# Single-residue edits to an antibody Fv against a PmrD domain protein

Target, a signal transduction protein PmrD domain-containing protein from Yersiniaceae (possibly one domain of it): MEWRVIDSVVCPRSNMTFVCVISSKNLKLIVWTTTTLKLKSGDRLLPTRTGYQLNRNPDQVINVVNATPFRPRLWQILLQNRPGRDMRLSDTDALWF

Starting Fv: VH: DVQLQESGPSLVKPSQTLSLTCSVTGDFIIINSWSWIRKFPGNRLEYMGFVDSDGDAYYNPSLKSRISITRDTSKNQYYLDLNSVTTEDTATYYCANDELEYWGQGTLVTVSA VL: DIVLTQSPATLSVTPGNSVSLSCRASQSVRSYLHWYQQKSHESPRLLIKYVDILESGIPSRFSGSGSGTDFTLSINSVETEDFGMYFCQQSLGLIPTFGGGTKLEIK

In silico complex, binder last:
Amino acid sequence: MEWRVIDSVVCPRSNMTFVCVISSKNLKLIVWTTTTLKLKSGDRLLPTRTGYQLNRNPDQVINVVNATPFRPRLWQILLQNRPGRDMRLSDTDALWF
Amino acid sequence: DVQLQESGPSLVKPSQTLSLTCSVTGDFIIINSWSWIRKFPGNRLEYMGFVDSDGDAYYNPSLKSRISITRDTSKNQYYLDLNSVTTEDTATYYCANDELEYWGQGTLVTVSA
Amino acid sequence: DIVLTQSPATLSVTPGNSVSLSCRASQSVRSYLHWYQQKSHESPRLLIKYVDILESGIPSRFSGSGSGTDFTLSINSVETEDFGMYFCQQSLGLIPTFGGGTKLEIK
């Protein structure tokens, strides 16, 4: 199943990259990755044995740490705390990461 | 197939509380977020708020002091209460899922003395 | 509040011709921009989500483009069933907002 990247953010506390993805069947996930590869809206991720292949390029594979169901409030918190924003997670919200 | 249907009064007097019910079939409301939207005369759409899968509600700031969105997971229904209505609250009210992919048929509520 | 401004307010077109509808945001909505059609006495119908992802069951003559603050809905070879209202909607914020709409009518 191929996934379309909607958006990605780096959590400043963990330096984990969180990637919001959608499938052709309208399933949405948050993919957790430590990749240094730049991801942008419209990128495509294809699962392989070694990770998710970026845009069908065998030399660009992201390592998937976890994949969790999309949660709107959690994603909003990640967006608000991305680099270049002057907002921080509350202690309660931080328990989700 | 997810289906949503609004029910409630079509006429409400000023200063009363507007109360609507959304009945959901084809999905369990406990696992998703559920929205209320209204369309004023003149085709302006306003997102009113939603209740999430934890039962927490989030509201449009313009309505925050007057609005309550709640749910009853045993009936697979969620509700809109809008307090202290005026004629400016006359609109067609819709329930919808969180992605605004599935909408109810809409119910016209007129606020008139 | 993120304000979405749609233009033109009304667009008259002869069936068979192509049109483009504009939506501009008061600040970047990144890729969180969606398009709806609403015909008289009907509920809104989702056409396109996340800028350019066509909803299942929507004809391929509909397409979307843009990013950030400027977005376009395109209809190639307008058909008679396409006349009605079109709204853009952003979901970047926790509370979405809608544009004021564009009425597509027969010329």
């Amino acid at each position: 199943m191929e996934w379309r990247v909607i958006d990605s953010v780096v959590c400043p506390r963990s330096n984990m990259t969180f990637v919001c993805v959608i499938s052709s069947k309208n399933l949405k996930l948050i993919v957790w990755t430590t990749t240094t590869l730049k991801l942008k809206s419209g990128d495509r991720l294809l699962p392989t044995r070694t990770g998710y292949q970026l845009n069908r390029n065998p030399d660009q594979v992201i390592n998937v740490v976890n994949a969790t169901p999309f949660r709107p409030r959690l994603w909003q918190i990640l967006l608000q705390n991305r680099p270049g924003r002057d907002m921080r997670l509350s202690d309660t919200d931080a328990l989700w990461f | 197939d997810v289906q949503l249907q609004e029910s409630g009064p079509s006429l409400v007097k000023p200063s009363q509380t507007l109360s609507l019910t959304c009945s959901v079939t084809g999905d369990f409301i406990i696992i998703n977020s559920w929205s209320w939207i209204r369309k004023f005369p003149g085709n302006r759409l306003e997102y009113m708020g939603f209740v999430d899968s934890d039962g927490d509600a989030y509201y449009n700031p313009s309505l925050k002091s007057r609005i309550s969105i709640t749910r009853d997971t045993s009936k697979n229904q969620y509700y809109l209460d809008l307090n202290s209505v005026t004629t400016e609250d006359t609109a067609t009210y819709y329930c919808a899922n969180d992605e605004l992919e599935y909408w109810g048929q809409g119910t016209l509520v007129t606020v008139s003395a | 509040d993120i304000v979405l401004t749609q233009s033109p307010a009304t667009l008259s077109v002869t069936p068979g011709n192509s049109v483009s509808l504009s939506c501009r945001a008061s600040q970047s909505v990144r890729s969180y921009l969606h398009w709806y059609q609403q015909k008289s006495h009907e509920s809104p119908r989702l056409l396109i989500k996340y800028v350019d992802i066509l909803e299942s069951g929507i004809p391929s003559r509909f397409s979307g483009s843009g990013s950030g603050t400027d977005f376009t809905l395109s209809i190639n070879s307008v058909e008679t069933e396409d006349f009605g209202m079109y709204f853009c909607q952003q979901s970047l914020g926790l509370i979405p907002t809608f544009g004021g709409g564009t009425k597509l009518e027969i010329k």

Binder residues are marked heavy or light, and numbering runs sequentially along each chain. All structures and binding changes described here are computational predictions rather than experimental observations.

The target site spans strands (Arg4, Ile6, Asp7, Ile22, Asn26, Lys28), a helical stretch (Pro72 to Leu79) and flanking loops (Arg71, Arg82). In the starting design, the first lead, heavy Asp54, heavy Glu99 and light Asp52 form salt bridges with target Arg71, Lys28 and Arg4, respectively. Light Arg30 pairs with target Asp7, while light Tyr32 and Tyr50 lie against target Ile6.

## Step 1: light p.Leu94His

Introduced into the starting design, light p.Leu94His is predicted to impair binding. The CDR-L3 leucine rests against target Gln76, whereas histidine only grazes target Gln80. The pose shifts: light Tyr32 reaches target Leu79, but heavy Asp54 loses target Arg71 and light Tyr50 leaves target Ile22. Leucine may therefore help seat the Fv, and it stays.

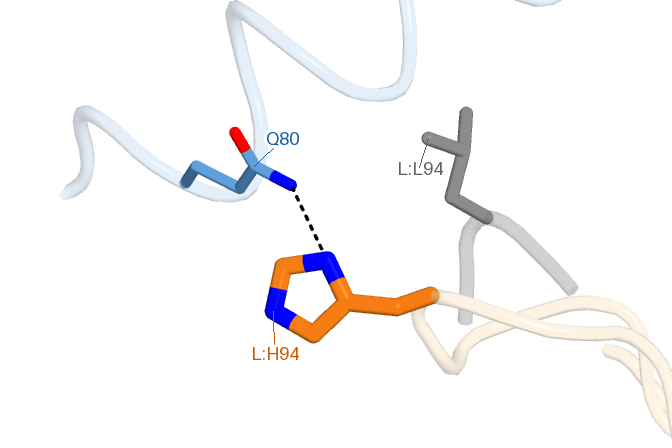
Light p.Leu94His near target Gln80, with the old binder superposed on the new pose, the old side chain gray, the new one orange and the target blue. Here and below, any dashes link polar atoms that lie close in one sampled model; the text follows the consensus of the predictions, so the two can differ.

## Step 2: heavy p.Asp98Tyr

Heavy p.Asp98Tyr versus the current lead gives a large predicted advantage to the variant. The CDR-H3 aspartate has no stable target contact, while tyrosine packs against target Pro72. Heavy Phe50 joins it there, heavy Glu101 meets target Asn26 and light Lys49 meets target Ile22, although light Leu92 loses its backbone hydrogen bond to target Gln76. Aromatic faces pair well with proline rings, which plausibly explains the gain. The edit is carried forward.

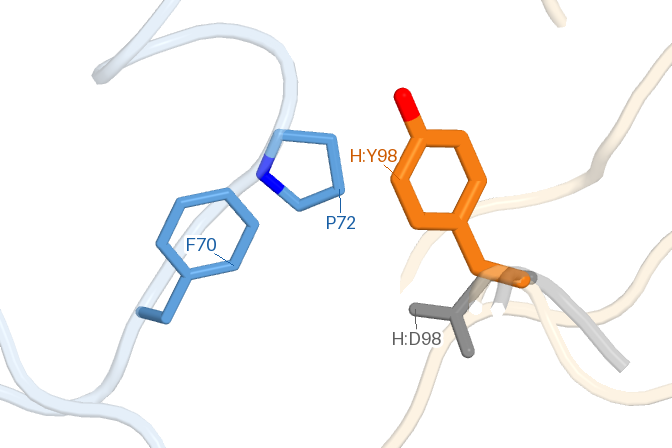
Heavy p.Asp98Tyr with target Phe70 and Pro72.

## Step 3: light p.Leu92Tyr

With light p.Leu92Tyr, the modelled hold on the target is essentially unchanged. The CDR-L3 leucine skims target Gln76 and Leu79; tyrosine lies against Leu79 and hydrogen-bonds to target Arg82 and Arg85. The contacts do not explain why these additions bring no benefit. Leucine is retained.

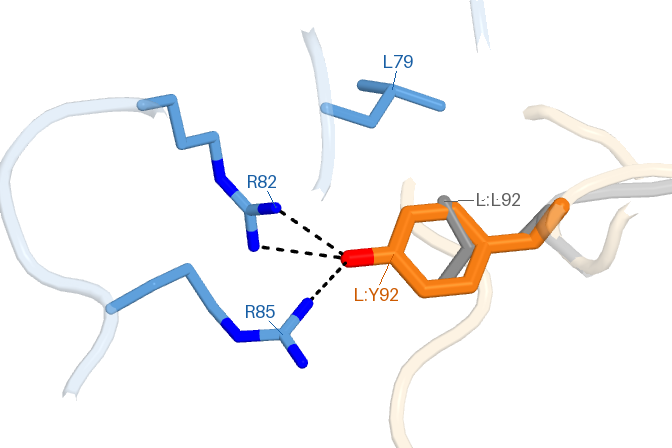
Light p.Leu92Tyr with target Leu79, Arg82 and Arg85.

## Step 4: light p.Ser31Lys

Following light p.Ser31Lys, the target is expected to be bound less well than by the current lead. In that lead, the CDR-L1 serine hydrogen-bonds to target Ser41, which lysine merely brushes. A short hydroxyl side chain seems to fit this spacing better than a long charged one, and serine stays.

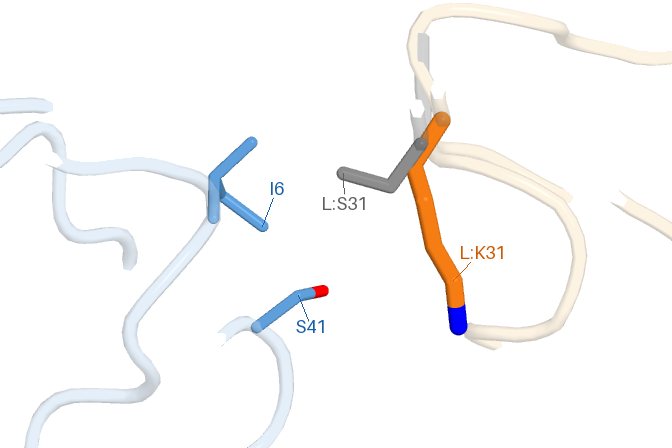
Light p.Ser31Lys with target Ile6 and Ser41.

## Step 5: light p.Arg30Tyr

Computationally, the Fv carrying light p.Arg30Tyr binds unfavorably compared with the current lead. The CDR-L1 arginine forms a salt bridge with target Asp7 while sitting near the like-charged target Arg82. Tyrosine makes only a glancing contact with Arg82. Losing the bridge apparently outweighs any relief from repulsion, and the edit is dropped.

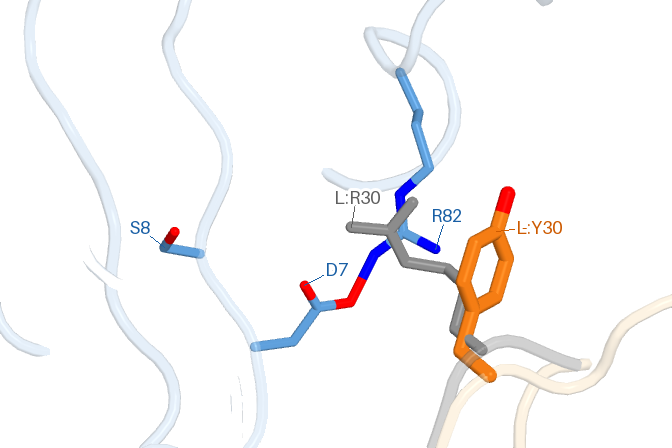
Light p.Arg30Tyr with target Asp7, Ser8 and Arg82.

## Step 6: heavy p.Ser33Thr

The heavy p.Ser33Thr variant, set against the current lead, is a weaker predicted binder. Either side chain at this CDR-H1 position only just reaches target Pro72, and the variant even gains a salt bridge from heavy Asp52 to target Arg71. The contacts leave the decline unexplained. Serine is kept.

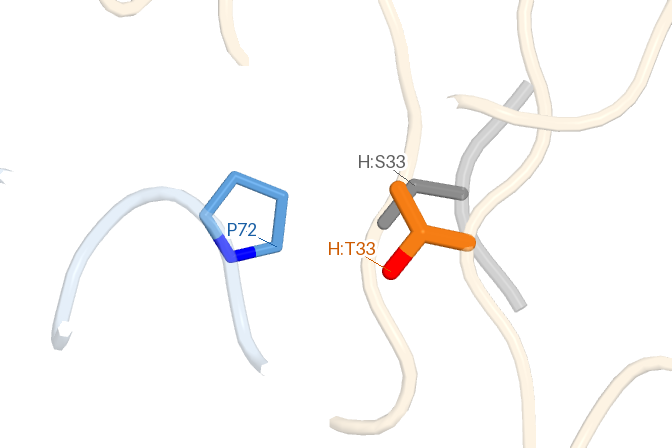
Heavy p.Ser33Thr with target Pro72.

## Step 7: light p.Tyr32Ile

Swapped into the current lead, light p.Tyr32Ile reduces computed binding. The CDR-L1 tyrosine rests on target Asp7 and hydrogen-bonds to it and to target Trp75. Isoleucine, shorter and without a hydroxyl, scarcely meets target Ile6 and Asp7. Light Glu55 also loses its hydrogen bond to target Asn26. New contacts from light Arg30 to target Asp7 and Ser8, and from heavy Asp52 to target Arg71, seem not to compensate. Tyrosine remains.

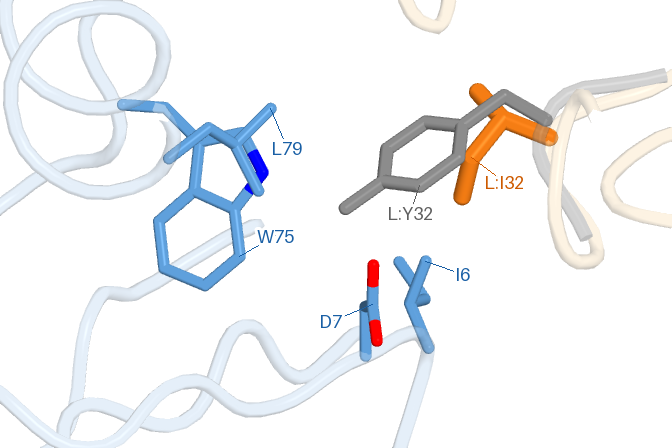
Light p.Tyr32Ile with target Ile6, Asp7, Trp75 and Leu79.

## Step 8: heavy p.Tyr98Arg

Between heavy p.Tyr98Arg and the current lead, the predicted advantage lies with the lead. Arginine still packs against target Pro72, and heavy Glu101 gains a hydrogen bond to target Asn26. However, heavy Glu99 loses its bridge to target Lys28, and light Leu94 parts from target Arg73. A neutral ring probably suits this basic neighborhood better than another positive charge, and tyrosine is retained.

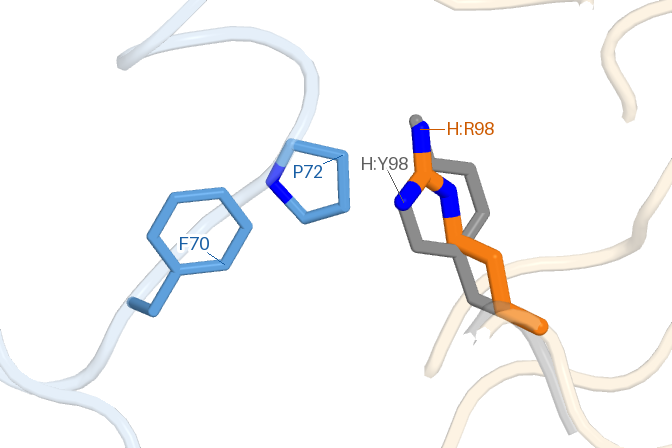
Heavy p.Tyr98Arg with target Phe70 and Pro72.

## Step 9: light p.Arg30Ala

With light p.Arg30Ala, the predicted hold on the target loosens sharply. The salt bridge to target Asp7 disappears, alanine makes no lasting contact, and light Leu94 comes away from target Arg73. Together with the tyrosine result at this position, this suggests that the charge pair is an anchor. The edit is discarded.

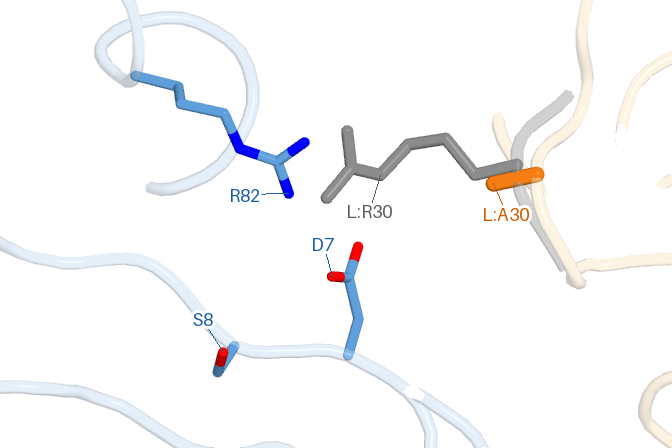
Light p.Arg30Ala with target Asp7, Ser8 and Arg82.

## Step 10: light p.Tyr50Leu

After light p.Tyr50Leu, the target is expected to be bound far worse than by the current lead. The CDR-L2 tyrosine covers target Ile6 and hydrogen-bonds to target Lys28; leucine preserves only the Ile6 contact. Nearby, light Lys49 leaves target Ile22 and light Asp52 loses its bridge to target Arg4. Hydrophobic contact alone appears insufficient here, and tyrosine stays.

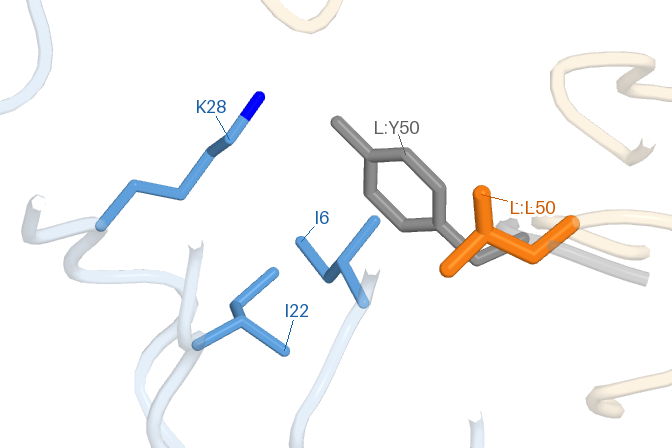
Light p.Tyr50Leu with target Ile6, Ile22 and Lys28.

## Step 11: heavy p.Ser53Arg

In the model, the Fv carrying heavy p.Ser53Arg binds comparably to the current lead. The CDR-H2 serine lightly contacts target Arg71. Arginine reaches target Pro69 but brings its charge close to Arg71, so packing and repulsion may cancel. The edit is not adopted.

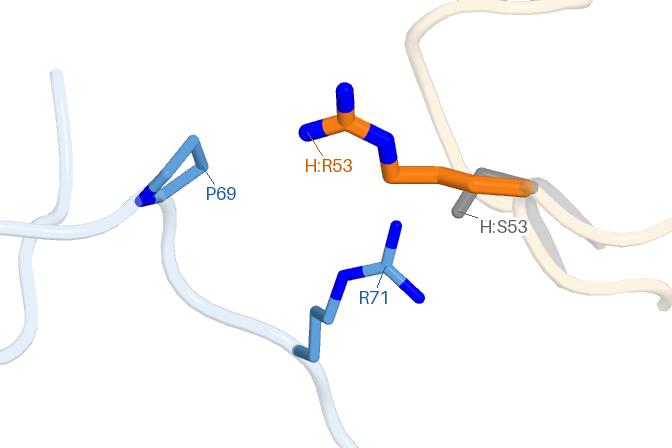
Heavy p.Ser53Arg with target Pro69 and Arg71.

## Step 12: light p.Tyr50Arg

The light p.Tyr50Arg variant is predicted to be a much weaker binder than the current lead. Arginine trades tyrosine's packing against target Ile6 and bond to target Lys28 for a hydrogen bond to the Ile6 backbone, plus packing and a salt bridge with target Asp7. Heavy Asp52 and Asp56 gain bridges to target Arg71, but light Lys49 loses target Ile22 and Asn26, and heavy Glu101 also leaves Asn26. Extra charge pairs seem a poor substitute for tyrosine's fit against the strands. The current lead stands.

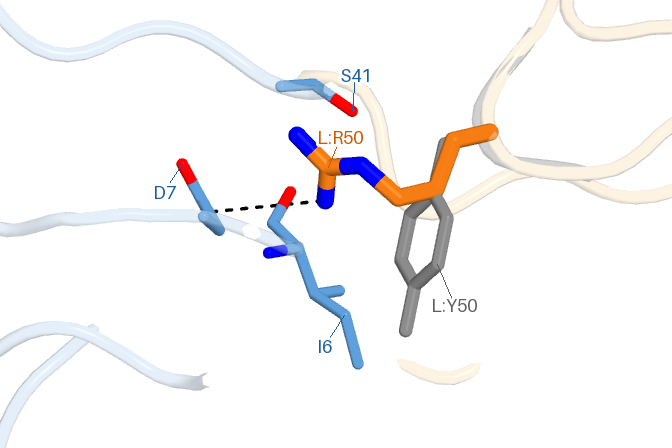
Light p.Tyr50Arg with target Ile6, Asp7 and Ser41, the old binder superposed on the new pose.

## Step 13: light p.Ile53Glu

Placed in the current lead, light p.Ile53Glu impairs predicted binding. Both CDR-L2 side chains lie along target Arg4. Glutamate adds a salt bridge to it, and the light Tyr50 backbone adds a hydrogen bond. These gains do not account for the result, though the cost of stripping water from a carboxylate might. Isoleucine is kept.

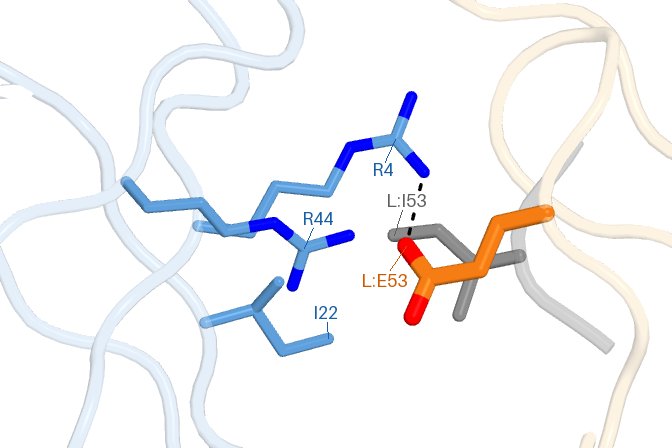
Light p.Ile53Glu with target Arg4, Ile22 and Arg44.

## Step 14: light p.Arg30Lys

Light p.Arg30Lys against the current lead is roughly a tie in computed binding. Lysine reproduces both the salt bridge to target Asp7 and the proximity to target Arg82. Given the tyrosine and alanine results, a long, positively charged side chain appears to be what matters. Arginine remains in place.

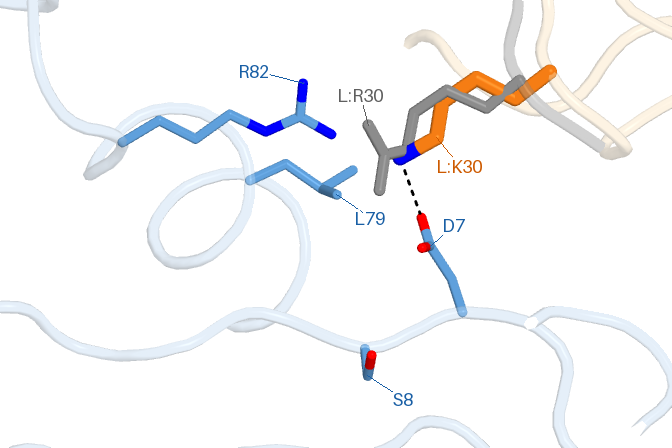
Light p.Arg30Lys with target Asp7, Ser8, Leu79 and Arg82.

## Step 15: light p.Pro96Ser

With light p.Pro96Ser, the modelled hold on the target tightens. Neither residue at this CDR-L3 position makes a persistent target contact, so direct interactions offer no explanation. Removing proline's backbone constraint may let the loop settle more favorably, but this is conjecture. The edit is carried forward.

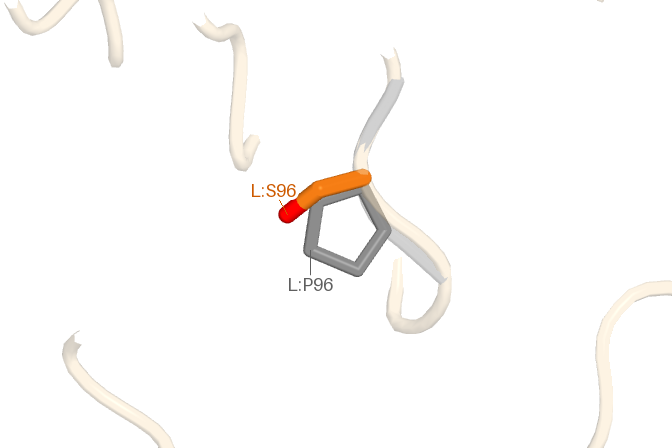
Light p.Pro96Ser, with no target residue near enough to be drawn.

## Step 16: heavy p.Phe50Tyr

Following heavy p.Phe50Tyr, the target is predicted to be bound worse than by the current lead. The CDR-H2 phenylalanine sits against target Pro72, whereas tyrosine hardly engages it, and light Leu94 loses a backbone hydrogen bond to target Gln76. The added hydroxyl may push the ring off the proline. Phenylalanine stays.

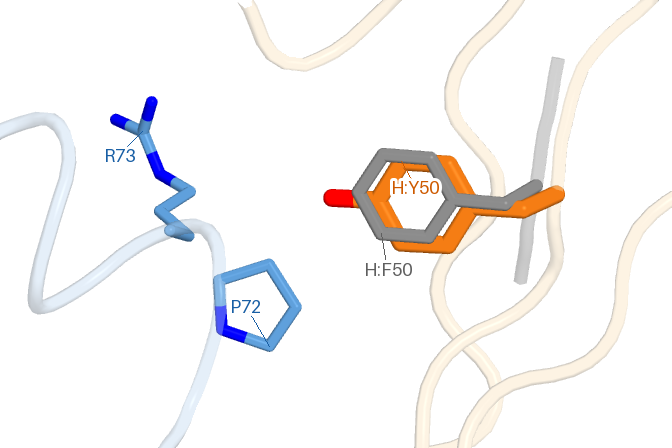
Heavy p.Phe50Tyr with target Pro72 and Arg73.

## Step 17: heavy p.Glu101Asp

Computationally, the Fv carrying heavy p.Glu101Asp binds about as well as the current lead. The shorter CDR-H3 acid keeps the hydrogen bond to target Asn26 but no longer packs against it, and heavy Glu99 loses its bridge to target Lys28. Why these losses cost so little is unclear from the contacts. Glutamate is retained.

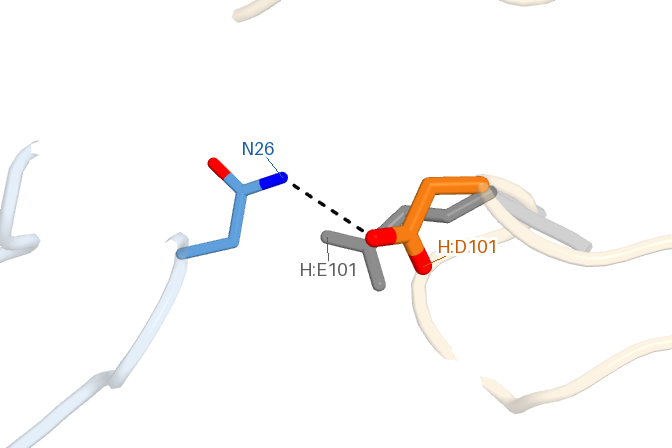
Heavy p.Glu101Asp with target Asn26.

## Final design: heavy p.Asp98Tyr with light p.Pro96Ser

The best design overall carries these two edits and is predicted, with a confidently modelled interface, to bind far better than the starting Fv.

Final Fv: VH: DVQLQESGPSLVKPSQTLSLTCSVTGDFIIINSWSWIRKFPGNRLEYMGFVDSDGDAYYNPSLKSRISITRDTSKNQYYLDLNSVTTEDTATYYCANYELEYWGQGTLVTVSA VL: DIVLTQSPATLSVTPGNSVSLSCRASQSVRSYLHWYQQKSHESPRLLIKYVDILESGIPSRFSGSGSGTDFTLSINSVETEDFGMYFCQQSLGLISTFGGGTKLEIK

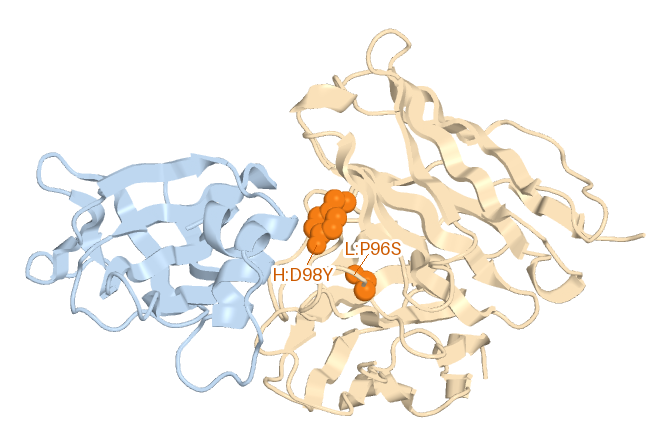
The whole final complex, with the target pale blue, the binder pale orange, and heavy Tyr98 and light Ser96 as orange spheres.

## What the predictions favor

Around target Pro72, the predictions favor aromatic rings: tyrosine at heavy 98 and phenylalanine at heavy 50, with light Leu94 along the same helix. Over the target strands, they favor tyrosines at light 32 and 50, which both pack and hydrogen-bond, and arginine or lysine at light 30 opposite target Asp7. Acids at heavy 54, heavy 99 and light 52 complement target Arg71, Lys28 and Arg4, although no edit tests them directly. Among the residues tried, serine is preferred at light 31, light 96 and heavy 33, and nonpolar isoleucine at light 53. Light 92, heavy 53 and heavy 101 tolerate their substitutions.

The predictions argue most strongly against replacing light Tyr50 or removing the positive charge at light 30. They also caution against judging an edit by new salt bridges alone, since several variants gain them and still lose predicted affinity.